# Antibody Fv variants against Legionella ribosomal protein uL24

The target is large ribosomal subunit protein uL24 from Legionella pneumophila: MKRIKSGDEVIVIAGKSKGHIGKVLRVIDDAVVVEGGNLIKKHIKPNPQKPENKGGIITREAPLHVSNVAHYNPVTKKADKVGFKYLESNGVSKKVRYYKSNNEIIDRI

The starting antibody Fv is: VH: QVQLVQSGAEVKKPGASVKVSCKAFGYNFTEYDIHWVRQAPGQGLEWVGWINYNTGKTNYAQKFQGRVTMTRDTSISTAYMELSRLRSDDTAVYYCARDLGLGSGLGIWGQGTMVTVSS VL: DIQMTQSPSSVSASVGDRVTIACRASESVEVFLNWYQQRPGKAPQLLIYAANILRSGVPSRFSGSGSGTDFTLTINSLQPEDFATYYCQQTYELPWTFGGGTKLEIK

The two are predicted to dock like this:
């Protein structure tokens, strides 16, 4: 079971975007893309041959190595570690993640 | 096993069309875009275009605009590339490849389909 | 379109050598630069994405560096399986474009 999954709330703990809190958009092997994290600005030049293209600035999230992010606990409002445990539901044992600081379950059953 | 399996080699005459299939296995087909890349014998890699597998939106390299059509059938996890009005310089191996996500790169490749255009 | 220029077009080297391959973009692609390896008769394989993030399962003797317009792939202590053609690719904007390739041959 992976420690970080798409949809998780994370905080960037190293690098240019340190302190940014956002949702994981995608997990790519040993990297993650975090909504609003590690933003790269792209300058779009106006194209005179396409008058509808007025130019401007767009932004795009660049991947971050997983070592540069941690889970964000929304209750304690701090970076947190995750643990794994089994919960029983309708006679089925299911492995879930929980925040270590307050034992809150991350995964819905 | 995540993999892409392409249709077999094709031999075509100039002016004909070819349709190459690319069947995906081992992942949720609606979560990743499919790109098409070709390689003429002894030459480098050339990006042909892209299809968003969820929406069906496409973008094609300018040199193929008007001659290429990329489609998908989500019910059988299959992408297609059709190239029309073939000419001899379209002779190449055509690859489908899956983006890792959000334009990060082509992480999974099909085995390639040789398309030979000769009179 | 963003043009990608690789150098050298070919290089001969021996097992154990350190090899450096350069890639230059015609305009900034920030960190959106990938490296692929292609062995003869095989599909390309992604080695490095986002300029310097090593794909899972790729040996640590491969490394990438650079940002903006100038990028480098370095292979430390070449192994027999590393003799292949290497391509850079930008994913900053569509159309995605590849460099012309660098063929690495055994000396």
């Amino acid at each position: 079971m992976k420690r970080i999954k798409s949809g998780d709330e994370v905080i960037v703990i190293a690098g240019k975007s340190k302190g940014h809190i956002g949702k994981v958009l995608r997990v790519i092997d040993d990297a993650v893309v975090v909504e609003g994290g590690n933003l790269i600005k792209k300058h779009i030049k106006p194209n005179p041959q396409k008058p509808e293209n007025k130019g401007g600035i767009i932004t795009r999230e660049a991947p971050l190595h997983v070592s540069n992010v941690a889970h964000y606990n929304p209750v304690t409002k701090k970076a947190d570690k995750v643990g794994f445990k089994y919960l029983e539901s309708n006679g089925v044992s299911k492995k879930v993640r929980y925040y270590k600081s307050n034992n809150e379950i991350i995964d819905r059953i | 096993q995540v993999q892409l399996v392409q249709s077999g080699a094709e031999v075509k005459k100039p002016g004909a069309s070819v349709k190459v299939s690319c069947k995906a296995f081992g992942y949720n087909f609606t979560e990743y875009d499919i790109h098409w890349v070709r390689q003429a014998p002894g030459q480098g890699l050339e990006w042909v275009g892209w299809i968003n597998y969820n929406t069906g939106k496409t973008n094609y390299a300018q040199k193929f605009q008007g001659r290429v059509t990329m489609t998908r059938d989500t019910s059988i996890s299959t992408a297609y590339m059709e190239l029309s009005r073939l000419r001899s310089d379209d002779t190449a191996v055509y690859y489908c490849a899956r983006d890792l996500g959000l334009g990060s790169g082509l992480g999974i490749w099909g085995q390639g389909t040789m398309v030979t255009v000769s009179s | 379109d963003i043009q990608m220029t690789q150098s050298p077009s070919s290089v001969s080297a021996s097992v154990g050598d350190r090899v450096t391959i350069a890639c230059r973009a015609s305009e900034s692609v920030e960190v959106f630069l990938n490296w692929y390896q292609q062995r003869p008769g095989k599909a390309p394989q992604l080695l490095i994405y986002a300029a310097n993030i090593l794909r899972s399962g790729v040996p640590s003797r491969f490394s990438g560096s650079g940002s903006g317009t100038d990028f480098t792939l370095t292979i430390n202590s070449l192994q027999p399986e590393d003799f292949a053609t290497y391509y850079c690719q930008q994913t900053y904007e569509l159309p995605w474009t590849f460099g012309g390739g660098t063929k690495l041959e055994i000396k």

Binder residues are marked HC (heavy chain) or LC (light chain) and numbered sequentially along each chain, not by an antibody scheme. Every structure and outcome here is computed; none is measured.

The site spans strands and loops in three stretches of the target: L25 to V33, I40 to I44, and R60 to H65. It mixes nonpolar side chains (I28, I40, P63) with charged ones (R26, D29, K42, R60). HC CDR3 lies against target I28, R26 and R60, while LC CDR2 covers D29, A31 and P63. LC CDR1 and CDR3 meet target I40, K42 and R60. Each round makes one substitution in the template, meaning the best design so far.

## Round 1: HC L100V

HC L100, in CDR3, rests against target I28. With valine there, predicted binding goes down. The variant cannot be placed reliably on the target, but the shorter branch plausibly falls short of I28. Leucine stays.

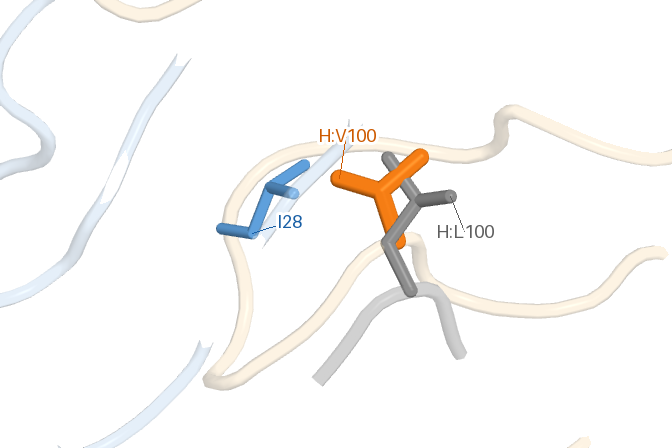
HC L100V beside target I28, with the old side chain gray, the new one orange and target residues blue. Each close-up shows one of several predicted models, with close polar atoms joined by dashes; the text goes by what most predictions agree on, which may be fewer bonds.

## Round 2: LC I53F

LC I53, in CDR2, touches target A31 and P63. The binder bearing LC I53F is predicted to engage the target more tightly than the template does, and replaces it.

The ring keeps both contacts and extends to target L64 and H65, and this broader coverage probably explains the gain. Nearby, LC Y49 and S56 pick up hydrogen bonds to target D29, although HC G103 loses its backbone bond to target R60.

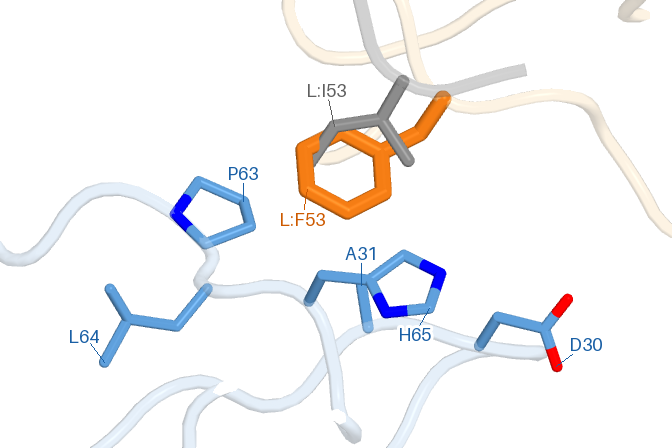
LC I53F with target D30, A31, P63, L64 and H65.

## Round 3: LC Y92K

LC Y92, in CDR3, lies along target K42 and makes a backbone hydrogen bond to target R60. Here lysine lowers predicted binding, so the template is unchanged.

The lysine still contacts target K42, and its backbone bond goes to K42 instead of R60. Placing a positive charge near these two basic residues is the likely cost.

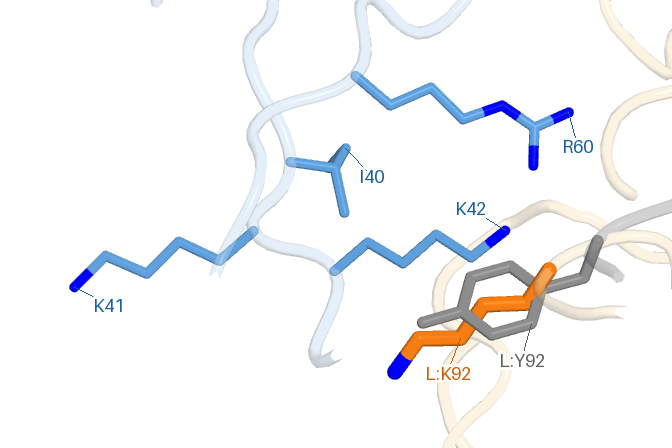
LC Y92K with target I40, K41, K42 and R60.

## Round 4: LC F32D

LC F32, in CDR1, sits among target I40, R60 and A62. Computed affinity with aspartate shows a steep decline from the template, and phenylalanine stays.

No dependable binding pose emerges. Presumably a small carboxylate cannot replace the ring's broad nonpolar face, even with an arginine nearby.

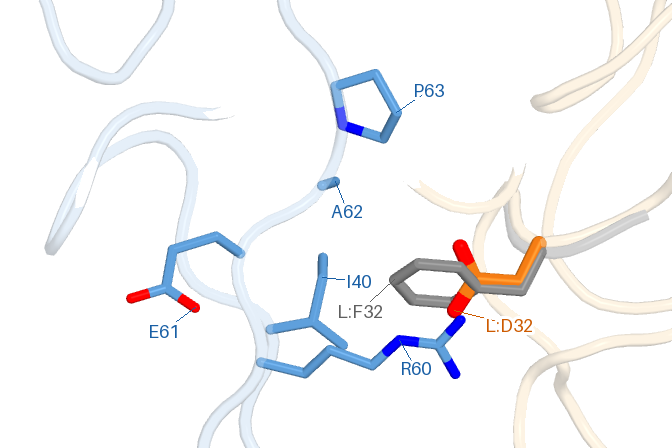
LC F32D laid onto the template's pose, with target I40, R60, E61, A62 and P63.

## Round 5: LC F53N

LC F53 spans target A31, P63, L64 and H65. With asparagine, predicted binding goes down sharply, and the template stands.

The modelled complex is too uncertain to read for contacts. A short polar amide is probably a poor cover for this largely nonpolar patch.

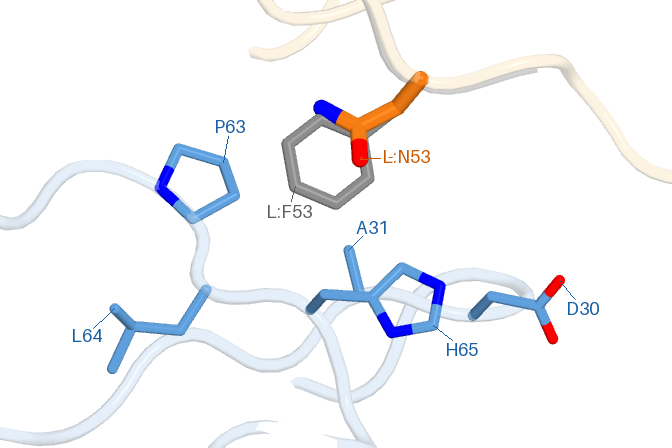
LC F53N laid onto the template's pose, with target D30, A31, P63, L64 and H65.

## Round 6: LC E93Y

LC E93, in CDR3, forms a salt bridge with target K42. The binder bearing LC E93Y is expected to hold the target less tightly than the template does, and is set aside.

Tyrosine leans on target K42 and I44, but the salt bridge is gone, as is the backbone bond from LC Y92 to target R60. The added packing apparently does not repay those losses.

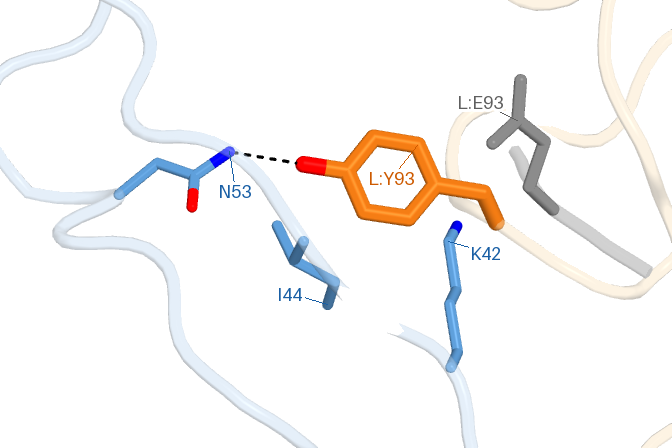
LC E93Y with target K42, I44 and N53.

## Round 7: LC Y49T

LC Y49, a framework residue, contacts target I28, D29 and A31, and hydrogen-bonds to D29 and the backbone of I28. Here threonine greatly lowers predicted binding, so tyrosine is kept.

The variant has no trustworthy pose. Threonine also carries a hydroxyl, but probably holds it too close to the main chain to reach the same partners, and it lacks the ring.

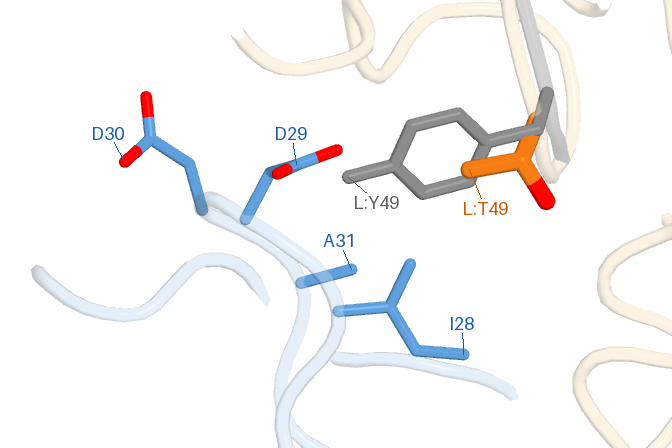
LC Y49T with target I28, D29, D30 and A31.

## Round 8: LC V31Y

LC V31, in CDR1, only grazes target A62. Computed affinity with tyrosine falls far below that of the template, and valine stays.

No reliable pose results, and so slight an original contact does not explain the loss. The large ring may crowd the interface or disturb the loop carrying LC F32.

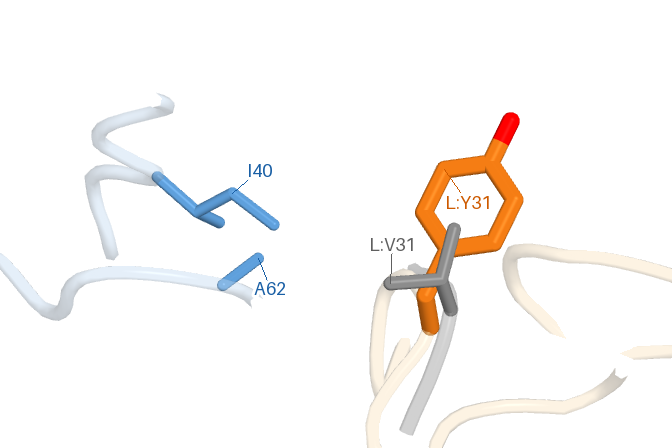
LC V31Y with target I40 and A62.

## Round 9: LC F53H

The phenyl ring of LC F53 covers target A31 and P63 through H65. With histidine, predicted binding goes down, and the template is retained.

Histidine touches the same residues. However, LC Y49 loses its contacts with target D29, and a backbone bond to target R60 is lost at LC Y92 and regained at HC G103. Taken with isoleucine and asparagine, this suggests that the position needs both reach and hydrophobicity.

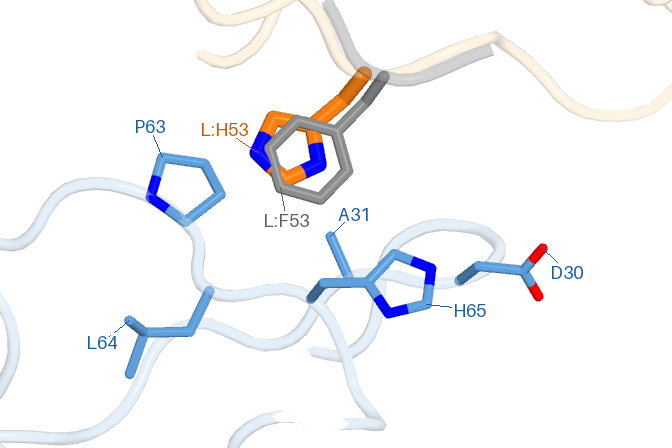
LC F53H with target D30, A31, P63, L64 and H65.

## Round 10: HC G103D

HC G103, in CDR3, makes only marginal contact with target R60 in this template. The binder bearing HC G103D is predicted to engage the target about as tightly as the template does, and is not carried forward.

Aspartate makes a backbone hydrogen bond to target R60 but no salt bridge, while HC L102 and LC Y92 lose their backbone bonds to it. The changes may roughly cancel.

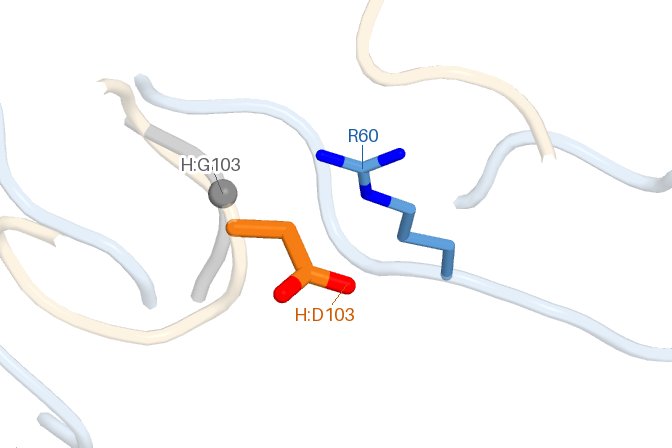
HC G103D with target R60.

## Round 11: LC Y92I

LC Y92 offers its side chain to target K42 and a backbone bond to target R60. Here isoleucine raises predicted binding, and the variant becomes the template.

Isoleucine keeps the K42 contact and gives up the R60 bond, while HC G103 regains its own. The contacts do not clearly explain the gain. A compact, uncharged side chain may suit the aliphatic stem of target K42 better than tyrosine or lysine does.

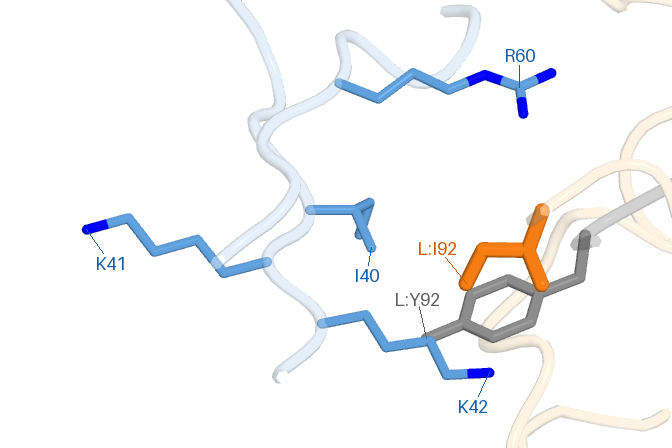
LC Y92I with target I40, K41, K42 and R60.

## Round 12: HC G101D

HC G101, in CDR3, just brushes target R26 and I28. Computed affinity with aspartate shows a large decline from the template, so glycine stays.

The variant cannot be positioned with confidence. The loop may need glycine's flexibility, or have little room for a charge so near its backbone.

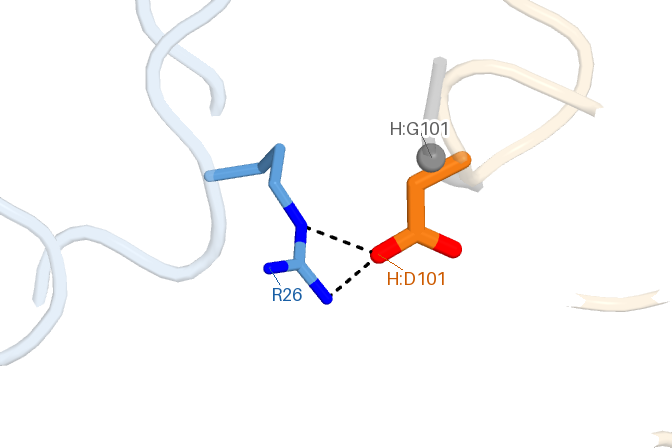
HC G101D with target R26.

## Round 13: HC S104L

HC S104, in CDR3, scarcely reaches target I28 and R60. With leucine, predicted binding goes up, and the substitution joins the template.

Leucine settles against target P63, which LC A50 and F53 also contact. Burying more of this nonpolar surface likely outweighs the loss of a contact between HC Y32 and target R26.

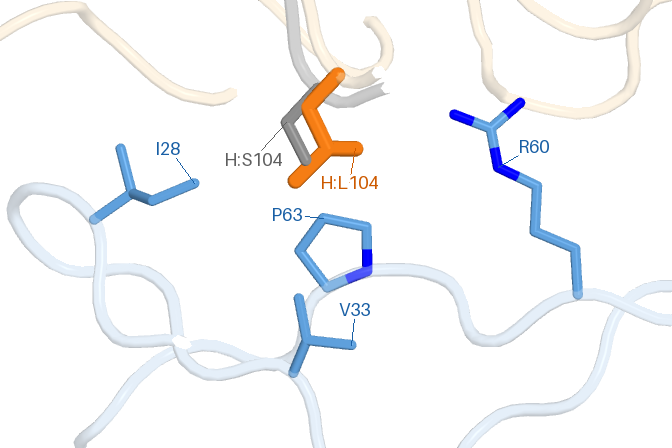
HC S104L with target I28, V33, R60 and P63.

## Round 14: HC G101E

HC G101 still only skims target R26 and I28. The binder bearing HC G101E is predicted to engage the target less tightly than the template does, and is dropped.

Glutamate lies against target R26 and forms a salt bridge with it, but LC Y49 loses its packing against target I28. The longer side chain may place its charge better than aspartate does, though the templates differ. Both results suggest that glycine's small size or flexibility matters more than a charge pair.

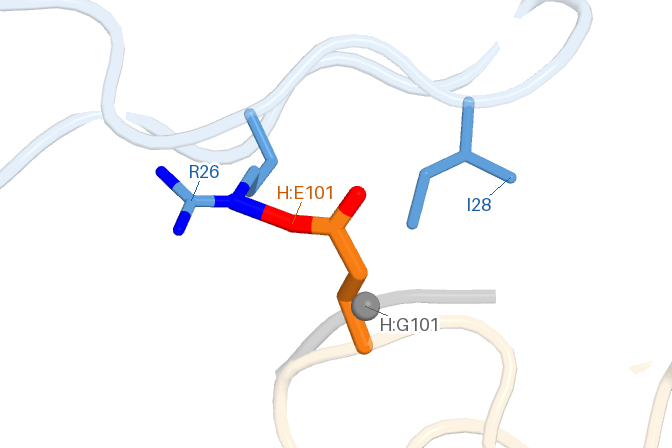
HC G101E with target R26 and I28.

## Round 15: LC T91R

LC T91, in CDR3, makes a backbone hydrogen bond to target R60. Here arginine lowers predicted binding, and threonine stays.

The arginine makes only glancing contact with target I58 and T59, and the pose shifts. HC L102 gains contact with target T59, and LC E30 with target K41. Target R60, however, loses its bonds to HC L102 and G103 and its packing with LC F32. A bulky positive group probably unsettles the arrangement around R60.

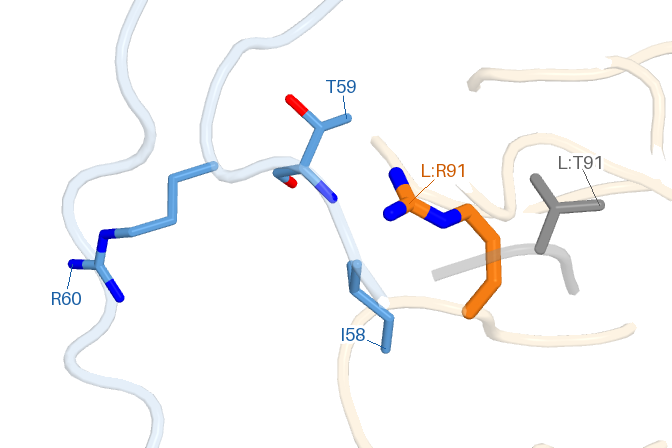
LC T91R with target I58, T59 and R60.

## Round 16: LC S56D

LC S56, in CDR2, touches target D29 and makes a backbone hydrogen bond to it. Computed affinity with aspartate shows no real departure from the template, which is kept.

Aspartate still touches target D29, but loses the hydrogen bond and brings like charge close to D29 and D30. These contacts do not explain the tolerance; solvent or the neighbouring LC R55 may soften the repulsion.

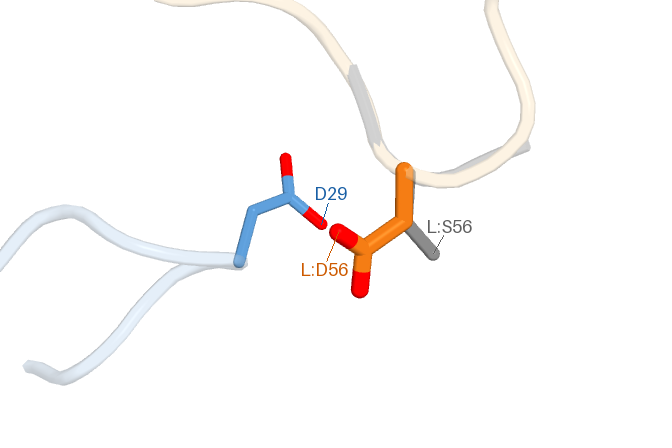
LC S56D with target D29.

## The best design and what the target wants

The best design carries LC I53F + LC Y92I + HC S104L: VH: QVQLVQSGAEVKKPGASVKVSCKAFGYNFTEYDIHWVRQAPGQGLEWVGWINYNTGKTNYAQKFQGRVTMTRDTSISTAYMELSRLRSDDTAVYYCARDLGLGLGLGIWGQGTMVTVSS VL: DIQMTQSPSSVSASVGDRVTIACRASESVEVFLNWYQQRPGKAPQLLIYAANFLRSGVPSRFSGSGSGTDFTLTINSLQPEDFATYYCQQTIELPWTFGGGTKLEIK

It is predicted to bind far better than the starting design, and its modelled interface is moderately confident.

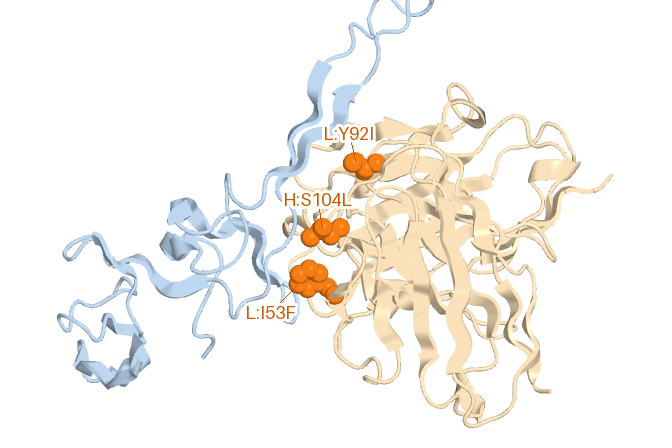
The whole final complex, with the target pale blue, the binder pale orange and side chains that differ from the start as orange spheres.

The predictions favor hydrophobic cover around target P63, with phenylalanine at LC 53 and leucine at HC 104. They also favor keeping HC L100 on target I28, LC Y49 on target I28 and D29, and LC F32 among target I40, R60 and A62. The smaller replacements tried at these three positions all reduce predicted binding.

Around target K42, the preferred pairing is a compact nonpolar residue at LC 92 and an acid at LC 93. In the final model, LC E27 also forms a salt bridge with target K42, and LC R55 with target D29. Target R60 is held by backbone bonds from HC L102, HC G103 and LC T91.

The predictions argue against positive charge at LC 91 or 92, a large ring at LC 31, polar side chains at LC 53, and acids in place of HC G101. Aspartate is tolerated at HC 103 and LC 56 but brings no expected gain.